Biochemist: We have an antibody Fv against a GST N-terminal domain-containing protein from Pseudomonadota, possibly just one domain of it.

Target: MATELGHKLTLEPIAASPVAPEPHPDLLAVNPLGKVPALQLPSGRVLYGSQVICRYLGQGTPFYPDGDAHWDAVTREALADGLVDAALLARYENHLRPEALRWSDWAKGQMAKVNRALDAMEATRPDAARFDIGDVATGCALGYLDFRYPEIDWRGQYPHLQAFAGIIFARDSFRDTVPA

Starting design: VH: EVQLQESGPSLVKPSQTLSLTCSVTGDPNEYNSSSWIRKFPGNKLEYMGYIRYNGVTEYHPSLKSRISITRDTSKNQYYLQLNSVTTEDTATYYCARNSLKYWGQGTSVTVSS VL: DIVLTQSPATLSVTPGDSVSLSCRASQSVFSYLHWYQQKSHESPRLLIKYANQLLSGIPSRFSGSGSGTDFTLSINSVETEDFGMYFCQQNFGGQWTFGGGTKLEIK

The two are predicted to dock like this:
Amino acid sequence: MATELGHKLTLEPIAASPVAPEPHPDLLAVNPLGKVPALQLPSGRVLYGSQVICRYLGQGTPFYPDGDAHWDAVTREALADGLVDAALLARYENHLRPEALRWSDWAKGQMAKVNRALDAMEATRPDAARFDIGDVATGCALGYLDFRYPEIDWRGQYPHLQAFAGIIFARDSFRDTVPA
Amino acid sequence: EVQLQESGPSLVKPSQTLSLTCSVTGDPNEYNSSSWIRKFPGNKLEYMGYIRYNGVTEYHPSLKSRISITRDTSKNQYYLQLNSVTTEDTATYYCARNSLKYWGQGTSVTVSS
Amino acid sequence: DIVLTQSPATLSVTPGDSVSLSCRASQSVFSYLHWYQQKSHESPRLLIKYANQLLSGIPSRFSGSGSGTDFTLSINSVETEDFGMYFCQQNFGGQWTFGGGTKLEIK
Repeated sequence: MATELGHKLTLEPIAASPVAPEPHPDLLAVNPLGKVPALQLPSGRVLYGSQVICRYLGQGTPFYPDGDAHWDAVTREALADGLVDAALLARYENHLRPEALRWSDWAKGQMAKVNRALDAMEATRPDAARFDIGDVATGCALGYLDFRYPEIDWRGQYPHLQAFAGIIFARDSFRDTVPA
Repeated sequence: EVQLQESGPSLVKPSQTLSLTCSVTGDPNEYNSSSWIRKFPGNKLEYMGYIRYNGVTEYHPSLKSRISITRDTSKNQYYLQLNSVTTEDTATYYCARNSLKYWGQGTSVTVSS
Repeated sequence: DIVLTQSPATLSVTPGDSVSLSCRASQSVFSYLHWYQQKSHESPRLLIKYANQLLSGIPSRFSGSGSGTDFTLSINSVETEDFGMYFCQQNFGGQWTFGGGTKLEIK
């Protein structure tokens, strides 16, 4: 978001883990949930939550359109964020929870949400020329799957998402922010 | 280990329907798609179409009027039907899974009177 | 349909040679191009996906490059087991197509 709008940010990396009993003190000082991301404004106000930060940076721009397009865009954002949330929960269950305590049916239920979300995204026939907050979030969700779930070949199964991603991932904002 | 096995007749008469079965074992990912591909004499490969885990199909336009891909998830089997075959449908038929990552052994089908 | 043109049609080499196989698309397929090997009486084997991603278990002498319309499969120091047919395949959009193949044979 910030790169597409030309904003300049200073990044402060802080480690966070769902299994750590004591989050980093600097993170707790700005976010009571102990989660990233958090954005500190020049005024000293702190925003936390990716949707809140994106809304702050993008309000009044075409990323948050008016009318029915607005509700379509933020609903698609919610679908994309829900996909990532389900994928994170499945990853936490399969990699962080002690093996003897894992609940396989629950993890399967999270992956079912991921796949239903991909089906729904494909059905919308996403348009890379539009590029609102819903499209940004969709691109980020697909990028997350590339990073943490390379075994999911969504490009091979979803031709409209694949065409969309081919254009979106070529943008500087996406190319320059690929996680390692 | 993901394994695919094609089965069906090796000889079909013109104007009849070619019916093939793909049996899949060892794939832990139930959300993978399944595809049919054929290789003509002369080494030309043609993608025929696919079916997603939820039953949604997409077919090559040149075959759309004659092709049907279906599934039985309880048996982990995928089916190809090709109607009104001609001698030009003589080929080795392959099933594949996960966007053509896993392939079956192939089955040779001859269309001849 | 997007036509993939592979060249050369046949490439005769001695083991130890390094080779490059070309695949040209009739329109941009971005990076949605894949390379397969098929030996006699075997099914195709995926070598490289998405232009340059080598599959696990494929020898490191294989590599891929290119984007858009021009793609190359490179084999550094060909081994006797590498002889056979090589196909490119694109999956941009819903209408997937294959190239006509390049036969790699012993000189």

How does it sit?

Structural biologist: Every structure and binding outcome here is computed, not measured. Numbering runs sequentially along each chain, with HC for heavy and LC for light. HC Ser33, Tyr50 and Arg52 surround target Gln157, while HC Tyr53 and Asn54 hydrogen-bond to target Asp119. HC Ser99 and LC Tyr50 share target Asp153, and LC Tyr32 lies along the target helix bearing Gln162 and Gly166.

Biochemist: What would you anticipate from HC S99Y + LC N91Q + LC G93S?

Structural biologist: A large decline in predicted binding. HC Ser99 normally hydrogen-bonds to target Asp153 and Gly156, and both LC backbones to target Gln162. The variant finds no reliable pose. Larger side chains may crowd these close approaches.

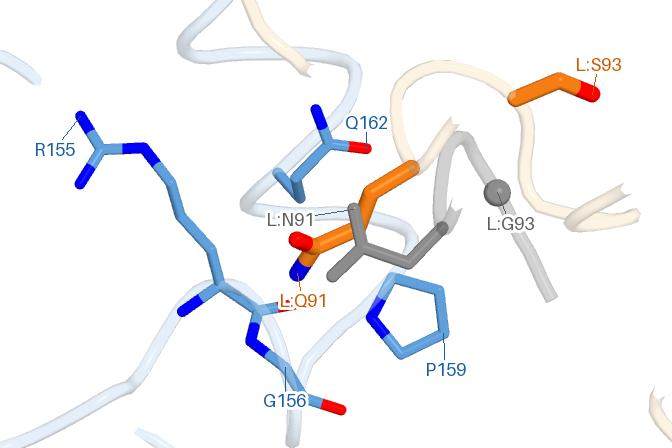
LC N91Q + G93S near target Gly156 and Gln162, with old side chains gray, new ones orange and target residues blue. Throughout, dashed lines are the polar contacts of just the one model drawn; some don't hold up in repeat predictions, and the text doesn't count them.

Biochemist: True or false: HC Y53M + LC Y32N would outperform the starting design.

Structural biologist: False, it is predicted to do far worse. Each tyrosine supplies both packing and hydrogen bonding, HC Tyr53 at target Asp119 and LC Tyr32 at target Gln162 and Gly166. With both rings gone, no dependable pose emerges.

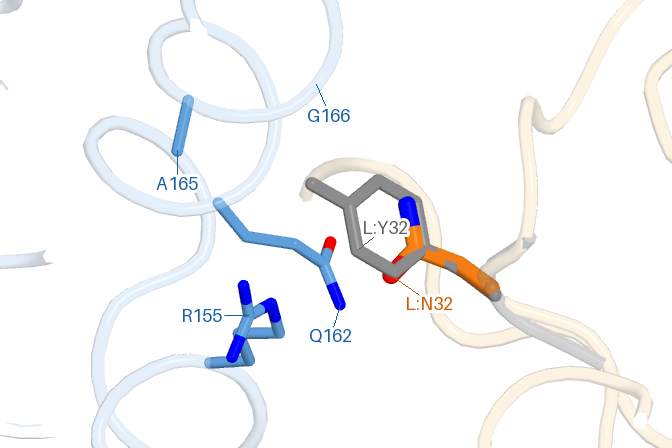
LC Y32N beside target Arg155, Gln162 and Gly166.

Biochemist: What's the outcome of HC N32D + LC F92Y?

Structural biologist: No meaningful predicted shift, so neither stays. HC residue 32 only grazes target Gln157 either way, and LC Tyr92 rests on target Ala163 as the phenylalanine does.

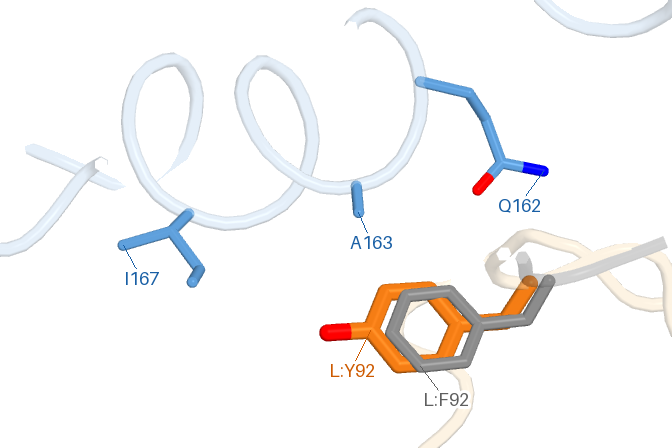
LC F92Y beside target Ala163.

Biochemist: Does HC S33I + LC Y50R impair binding?

Structural biologist: No, predicted binding is intact, though without a gain to keep. HC Ile33 retains the bond to target Gln157, which uses the binder's backbone. LC Arg50 gives up target Asp153 and sits against the like-charged target Arg155, and HC Tyr50 loses its hydrogen bond. The contacts don't explain this tolerance.

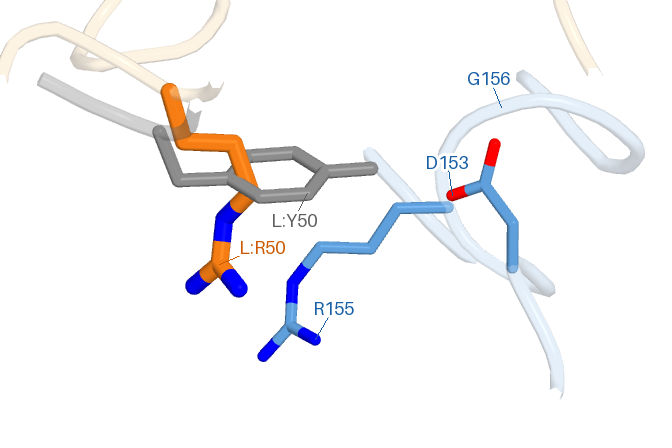
LC Y50R near target Asp153 and Arg155.

Biochemist: Does HC Y50H + HC S99H give the target a stronger partner?

Structural biologist: No, a far weaker one in the model, with no trustworthy pose. Histidine may be too short to replace HC Tyr50 at target Gln157, and too bulky to replace HC Ser99 beside target Gly156.

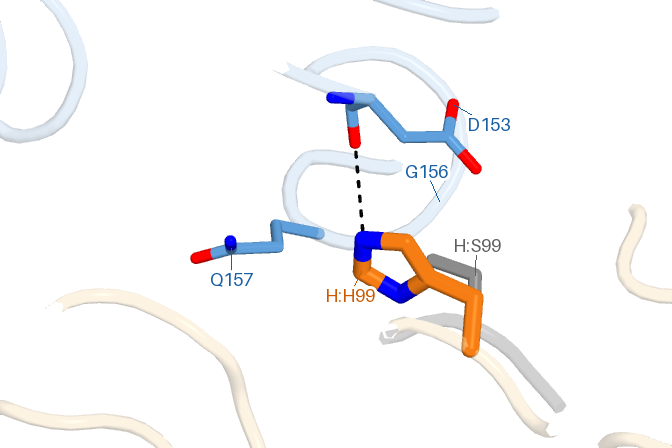
HC S99H near target Asp153 and Gly156.

Biochemist: What would you expect from HC Y31W + HC Y53N?

Structural biologist: A predicted decline. HC Trp31 keeps target Asn115 and adds Ile152, but HC Asn53 loses the tyrosine's hold on target Asn115 and Asp119. The LC also slips off target Gly166. The extra packing apparently cannot compensate.

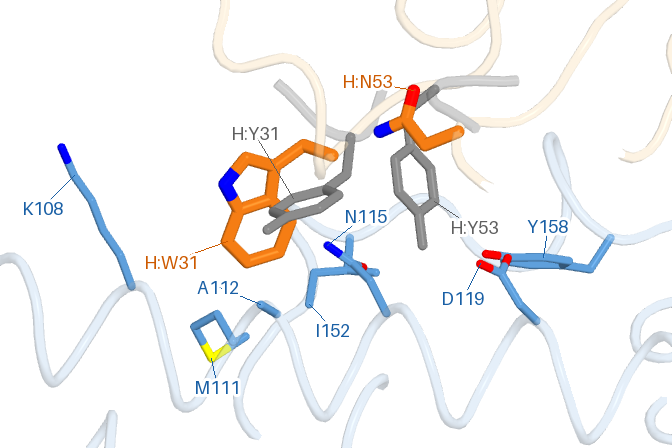
HC Y31W + Y53N near target Asn115, Asp119 and Ile152.

Biochemist: True or false: HC N32S + LC Y32D + LC Y50D would beat the starting design.

Structural biologist: False, it is computed to fall far behind, without a settled pose. HC Asn32 contributes little contact, but both LC rings pack against target Arg155. Aspartates lack that broad surface, and LC Asp50 could repel target Asp153.

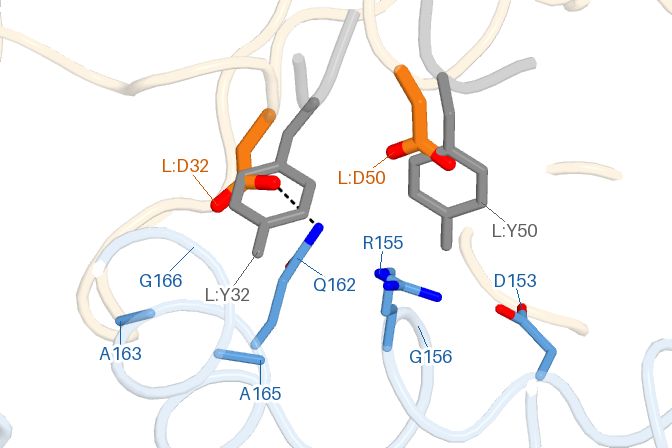
LC Y32D + Y50D around target Asp153, Arg155 and Gln162.

Biochemist: How does LC F30Y + LC F92L turn out?

Structural biologist: A predicted improvement, making this the best design so far. The contacts don't explain it: LC Tyr30 leaves target Gly166 and Ile167, LC Leu92 trades packing on target Ala163 for a brush with Gln162, and LC Tyr32 loses target Gly166. Both edits carry forward.

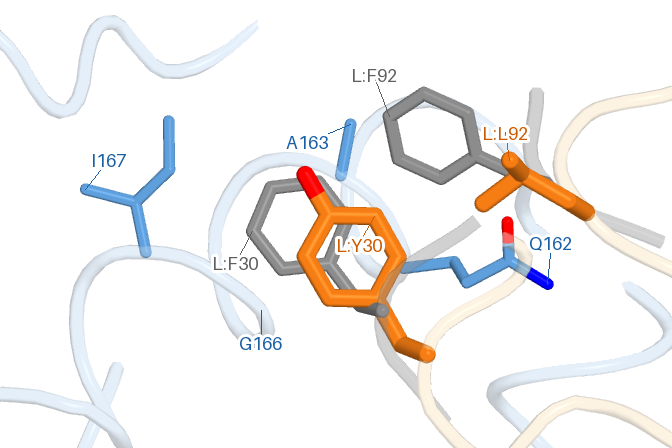
LC F30Y + F92L near target Ala163, Gly166 and Ile167.

Biochemist: Does HC Y53F + LC N91P impair binding?

Structural biologist: Yes, predicted binding drops steeply. LC Pro91 keeps the backbone bond to target Gln162, but HC Phe53, lacking a hydroxyl, only packs on target Asp119. HC Arg52 now forms a salt bridge there, and it and HC Tyr50 lose their bonds to target Gln157. HC Glu58 pairs with target Arg125 but nears Glu122. The new salt bridges seem a poor exchange.

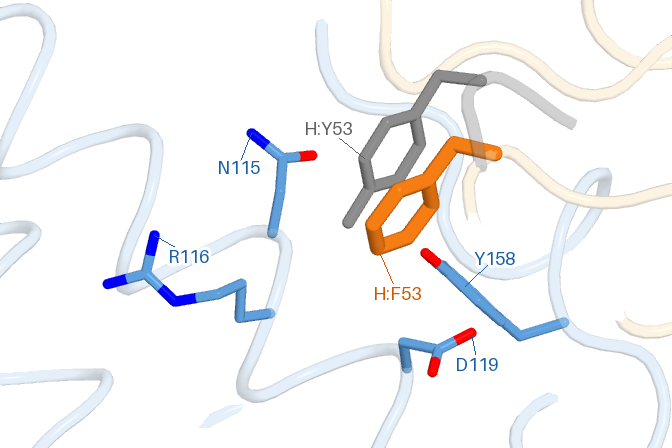
HC Y53F beside target Asn115 and Asp119.

Biochemist: Would HC Y50L + HC Y53E make a stronger partner than the best design so far?

Structural biologist: No, a weaker one by prediction. HC Leu50 loses target Gln157 and HC Glu53 loses target Asn115 and Asp119, perhaps repelled by the aspartate. New contacts elsewhere with target Gly156 and Asp119 do not seem to replace the two tyrosines.

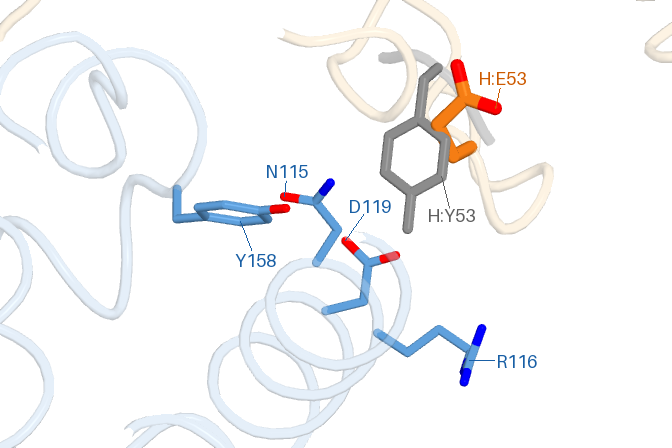
HC Y53E near target Asn115 and Asp119.

Biochemist: What do you anticipate for HC S33A + HC Y50N + LC Y32R?

Structural biologist: A large predicted decline, with no convincing pose. Both HC edits shrink side chains that pack on target Gln157, while LC Arg32 would put a positive charge where the ring meets target Arg155.

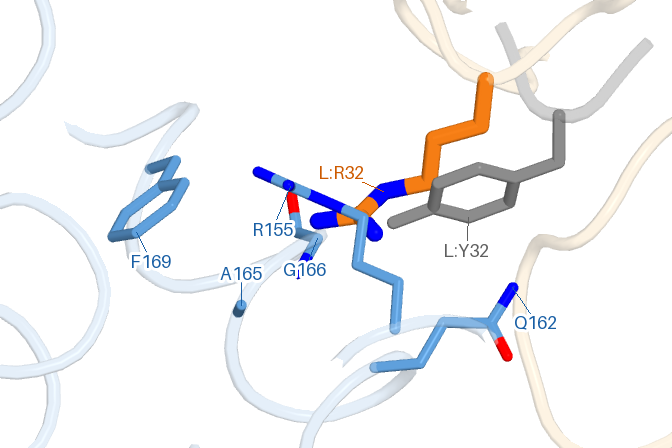
LC Y32R near target Arg155 and Gln162.

Biochemist: True or false: HC Y31F + HC S99D would outperform the best design so far.

Structural biologist: False, it is modelled as far worse. HC Phe31 adds target Met111 to its contacts with Ala112 and Asn115. HC Asp99 rests on target Gly156 but loses the serine's bond to Asp153, and LC Tyr32 leaves target Arg155. Placing one carboxylate near another is the likelier problem.

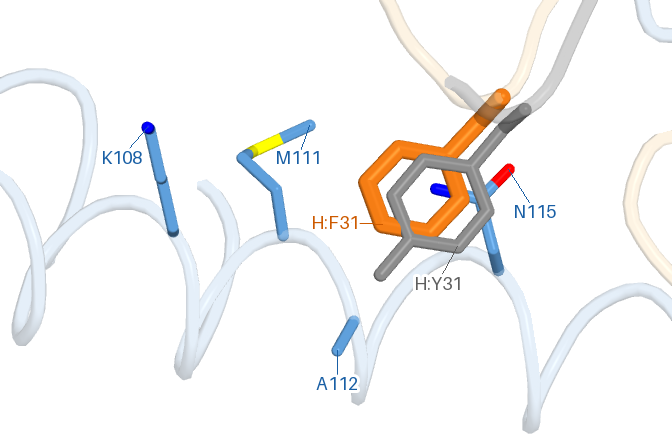
HC Y31F near target Met111, Ala112 and Asn115.

Biochemist: What's the outcome of HC E58L + HC L100G + LC Y30F?

Structural biologist: A predicted improvement, and all three carry forward. The restored LC Phe30 packs on target Gly166 and Ile167 again, a nonpolar patch that plausibly suits it. LC Tyr32 and Tyr50 gain bonds to the target backbone, though LC Trp96 leaves target Gly156. HC residue 58 still just skims target Pro159, and HC residue 100 has no lasting contact. Credit cannot be divided.

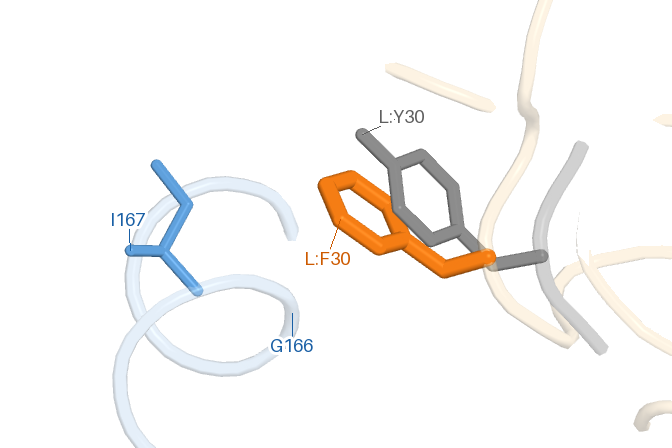
LC Y30F beside target Gly166 and Ile167.

Biochemist: Does HC N98D + LC K49D impair binding?

Structural biologist: No, predicted binding is about the same, and neither is kept. HC Asp98 brings like charge near target Asp153, which the asparagine only grazes, and framework LC Asp49 loses a faint touch on target Pro150. A new backbone bond from HC Tyr31 to target Gln157 may offset that.

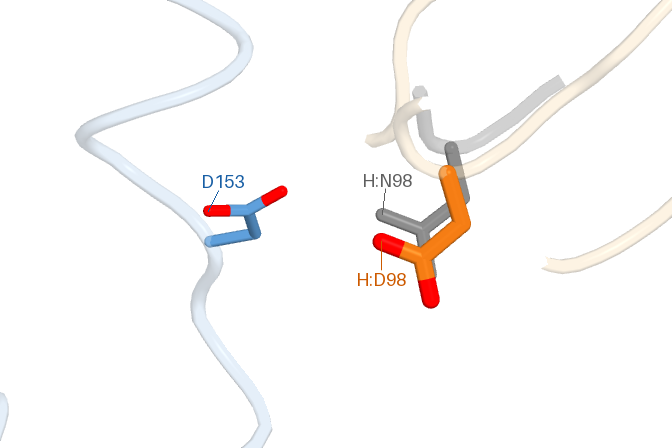
HC N98D beside target Asp153.

Biochemist: Does LC L33V + LC Y50L give the target a stronger partner?

Structural biologist: Yes, a stronger one in the prediction, so both are kept. LC residue 33 has no steady contact either way. LC Leu50 gives up the tyrosine's bonds to target Asp153 and Gly156 but still packs on Arg155, whose aliphatic stem may suit leucine. The contacts alone don't account for the gain.

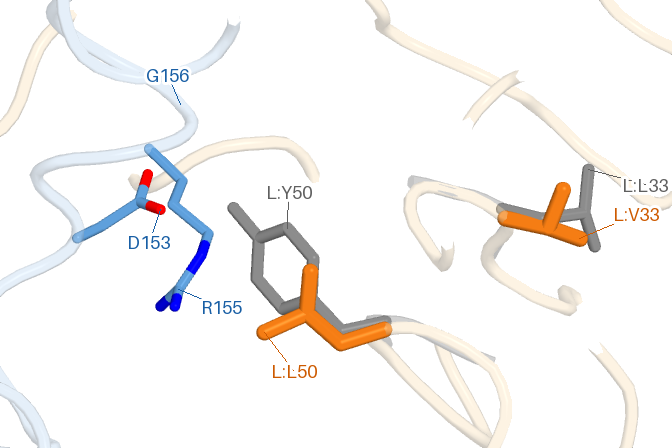
LC Y50L + L33V near target Asp153, Arg155 and Gly156.

Biochemist: What would you expect of HC Y50H + HC S99F + LC Y32H?

Structural biologist: A large predicted decline, with no reliable pose. Shorter histidines replace the tyrosines that reach the target backbone at Gln157 and Gln162, and HC Phe99 cannot supply the serine's hydrogen bond to target Asp153.

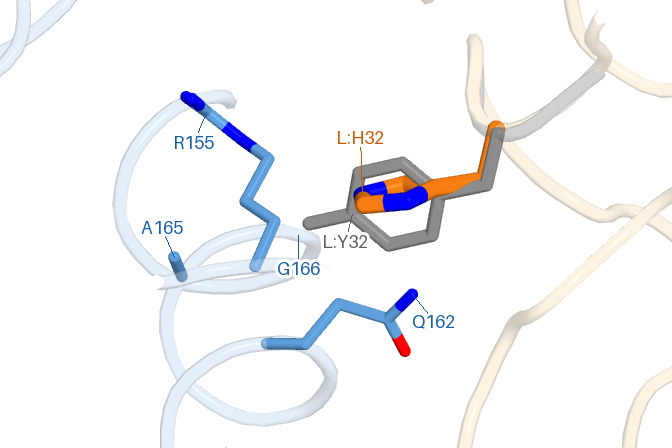
LC Y32H, laid onto the earlier design's pose, near target Arg155, Gln162 and Gly166.

Biochemist: True or false: HC R52I + LC F30L would outperform the best design so far.

Structural biologist: False, it is predicted to do far worse, and its pose is uncertain. HC Arg52 packs along target Gln157 and Tyr158 and bonds to the Gln157 backbone, which an isoleucine side chain cannot do. LC Leu30 may also cover target Gly166 and Ile167 less well than the ring.

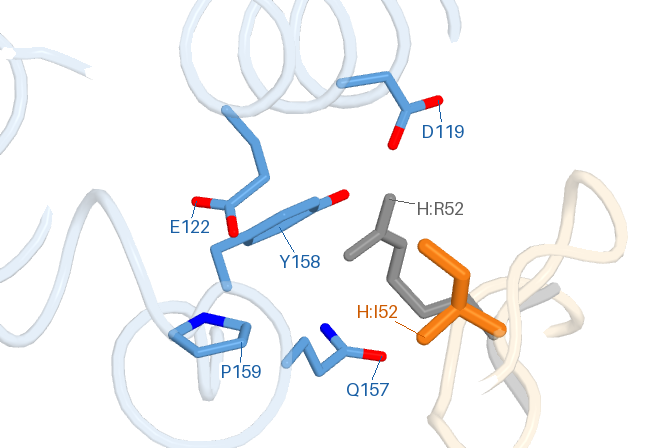
HC R52I, laid onto the earlier design's pose, near target Gln157 and Tyr158.

Biochemist: Which design is best overall?

Structural biologist: The one carrying HC E58L + HC L100G + LC L33V + LC Y50L + LC F92L. It is predicted to bind far better than the start, with a confidently modelled interface.

Final design: VH: EVQLQESGPSLVKPSQTLSLTCSVTGDPNEYNSSSWIRKFPGNKLEYMGYIRYNGVTLYHPSLKSRISITRDTSKNQYYLQLNSVTTEDTATYYCARNSGKYWGQGTSVTVSS VL: DIVLTQSPATLSVTPGDSVSLSCRASQSVFSYVHWYQQKSHESPRLLIKLANQLLSGIPSRFSGSGSGTDFTLSINSVETEDFGMYFCQQNLGGQWTFGGGTKLEIK

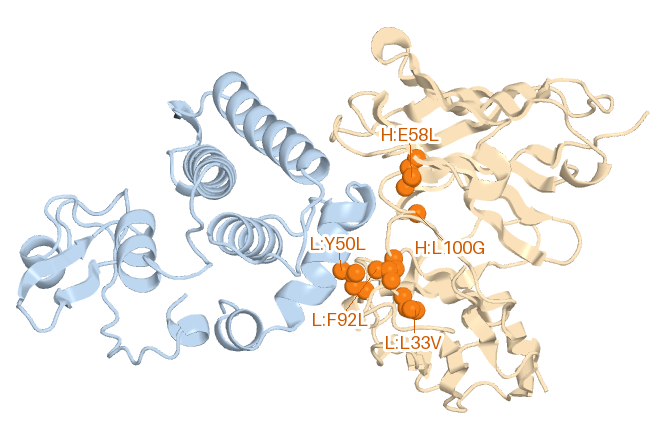
The whole final complex, target pale blue and binder pale orange, with side chains that differ from the start as orange spheres.

Biochemist: So what does this target want from a binder?

Structural biologist: The predictions favor side chains that both pack and hydrogen-bond: HC Tyr50 and Arg52 at target Gln157, HC Tyr53 at target Asp119, and LC Tyr32 at target Gln162 and Gly166. They also favor a small hydroxyl, HC Ser99, beside target Asp153. Every variant replacing one of these fares worse, although edits always come in combination, so individual blame is inferred.

Around that core, the best design uses HC Asn54 at target Asp119, the backbones of LC residues 91 and 93 at target Gln162, and nonpolar packing from LC Phe30 on target Ile167 and LC Leu50 on target Arg155. HC positions 32 and 33 and LC positions 50 and 92 accept some variation. The predictions argue against bulk or negative charge at HC position 99, against removing the core tyrosines, and against assuming that more contacts mean tighter binding.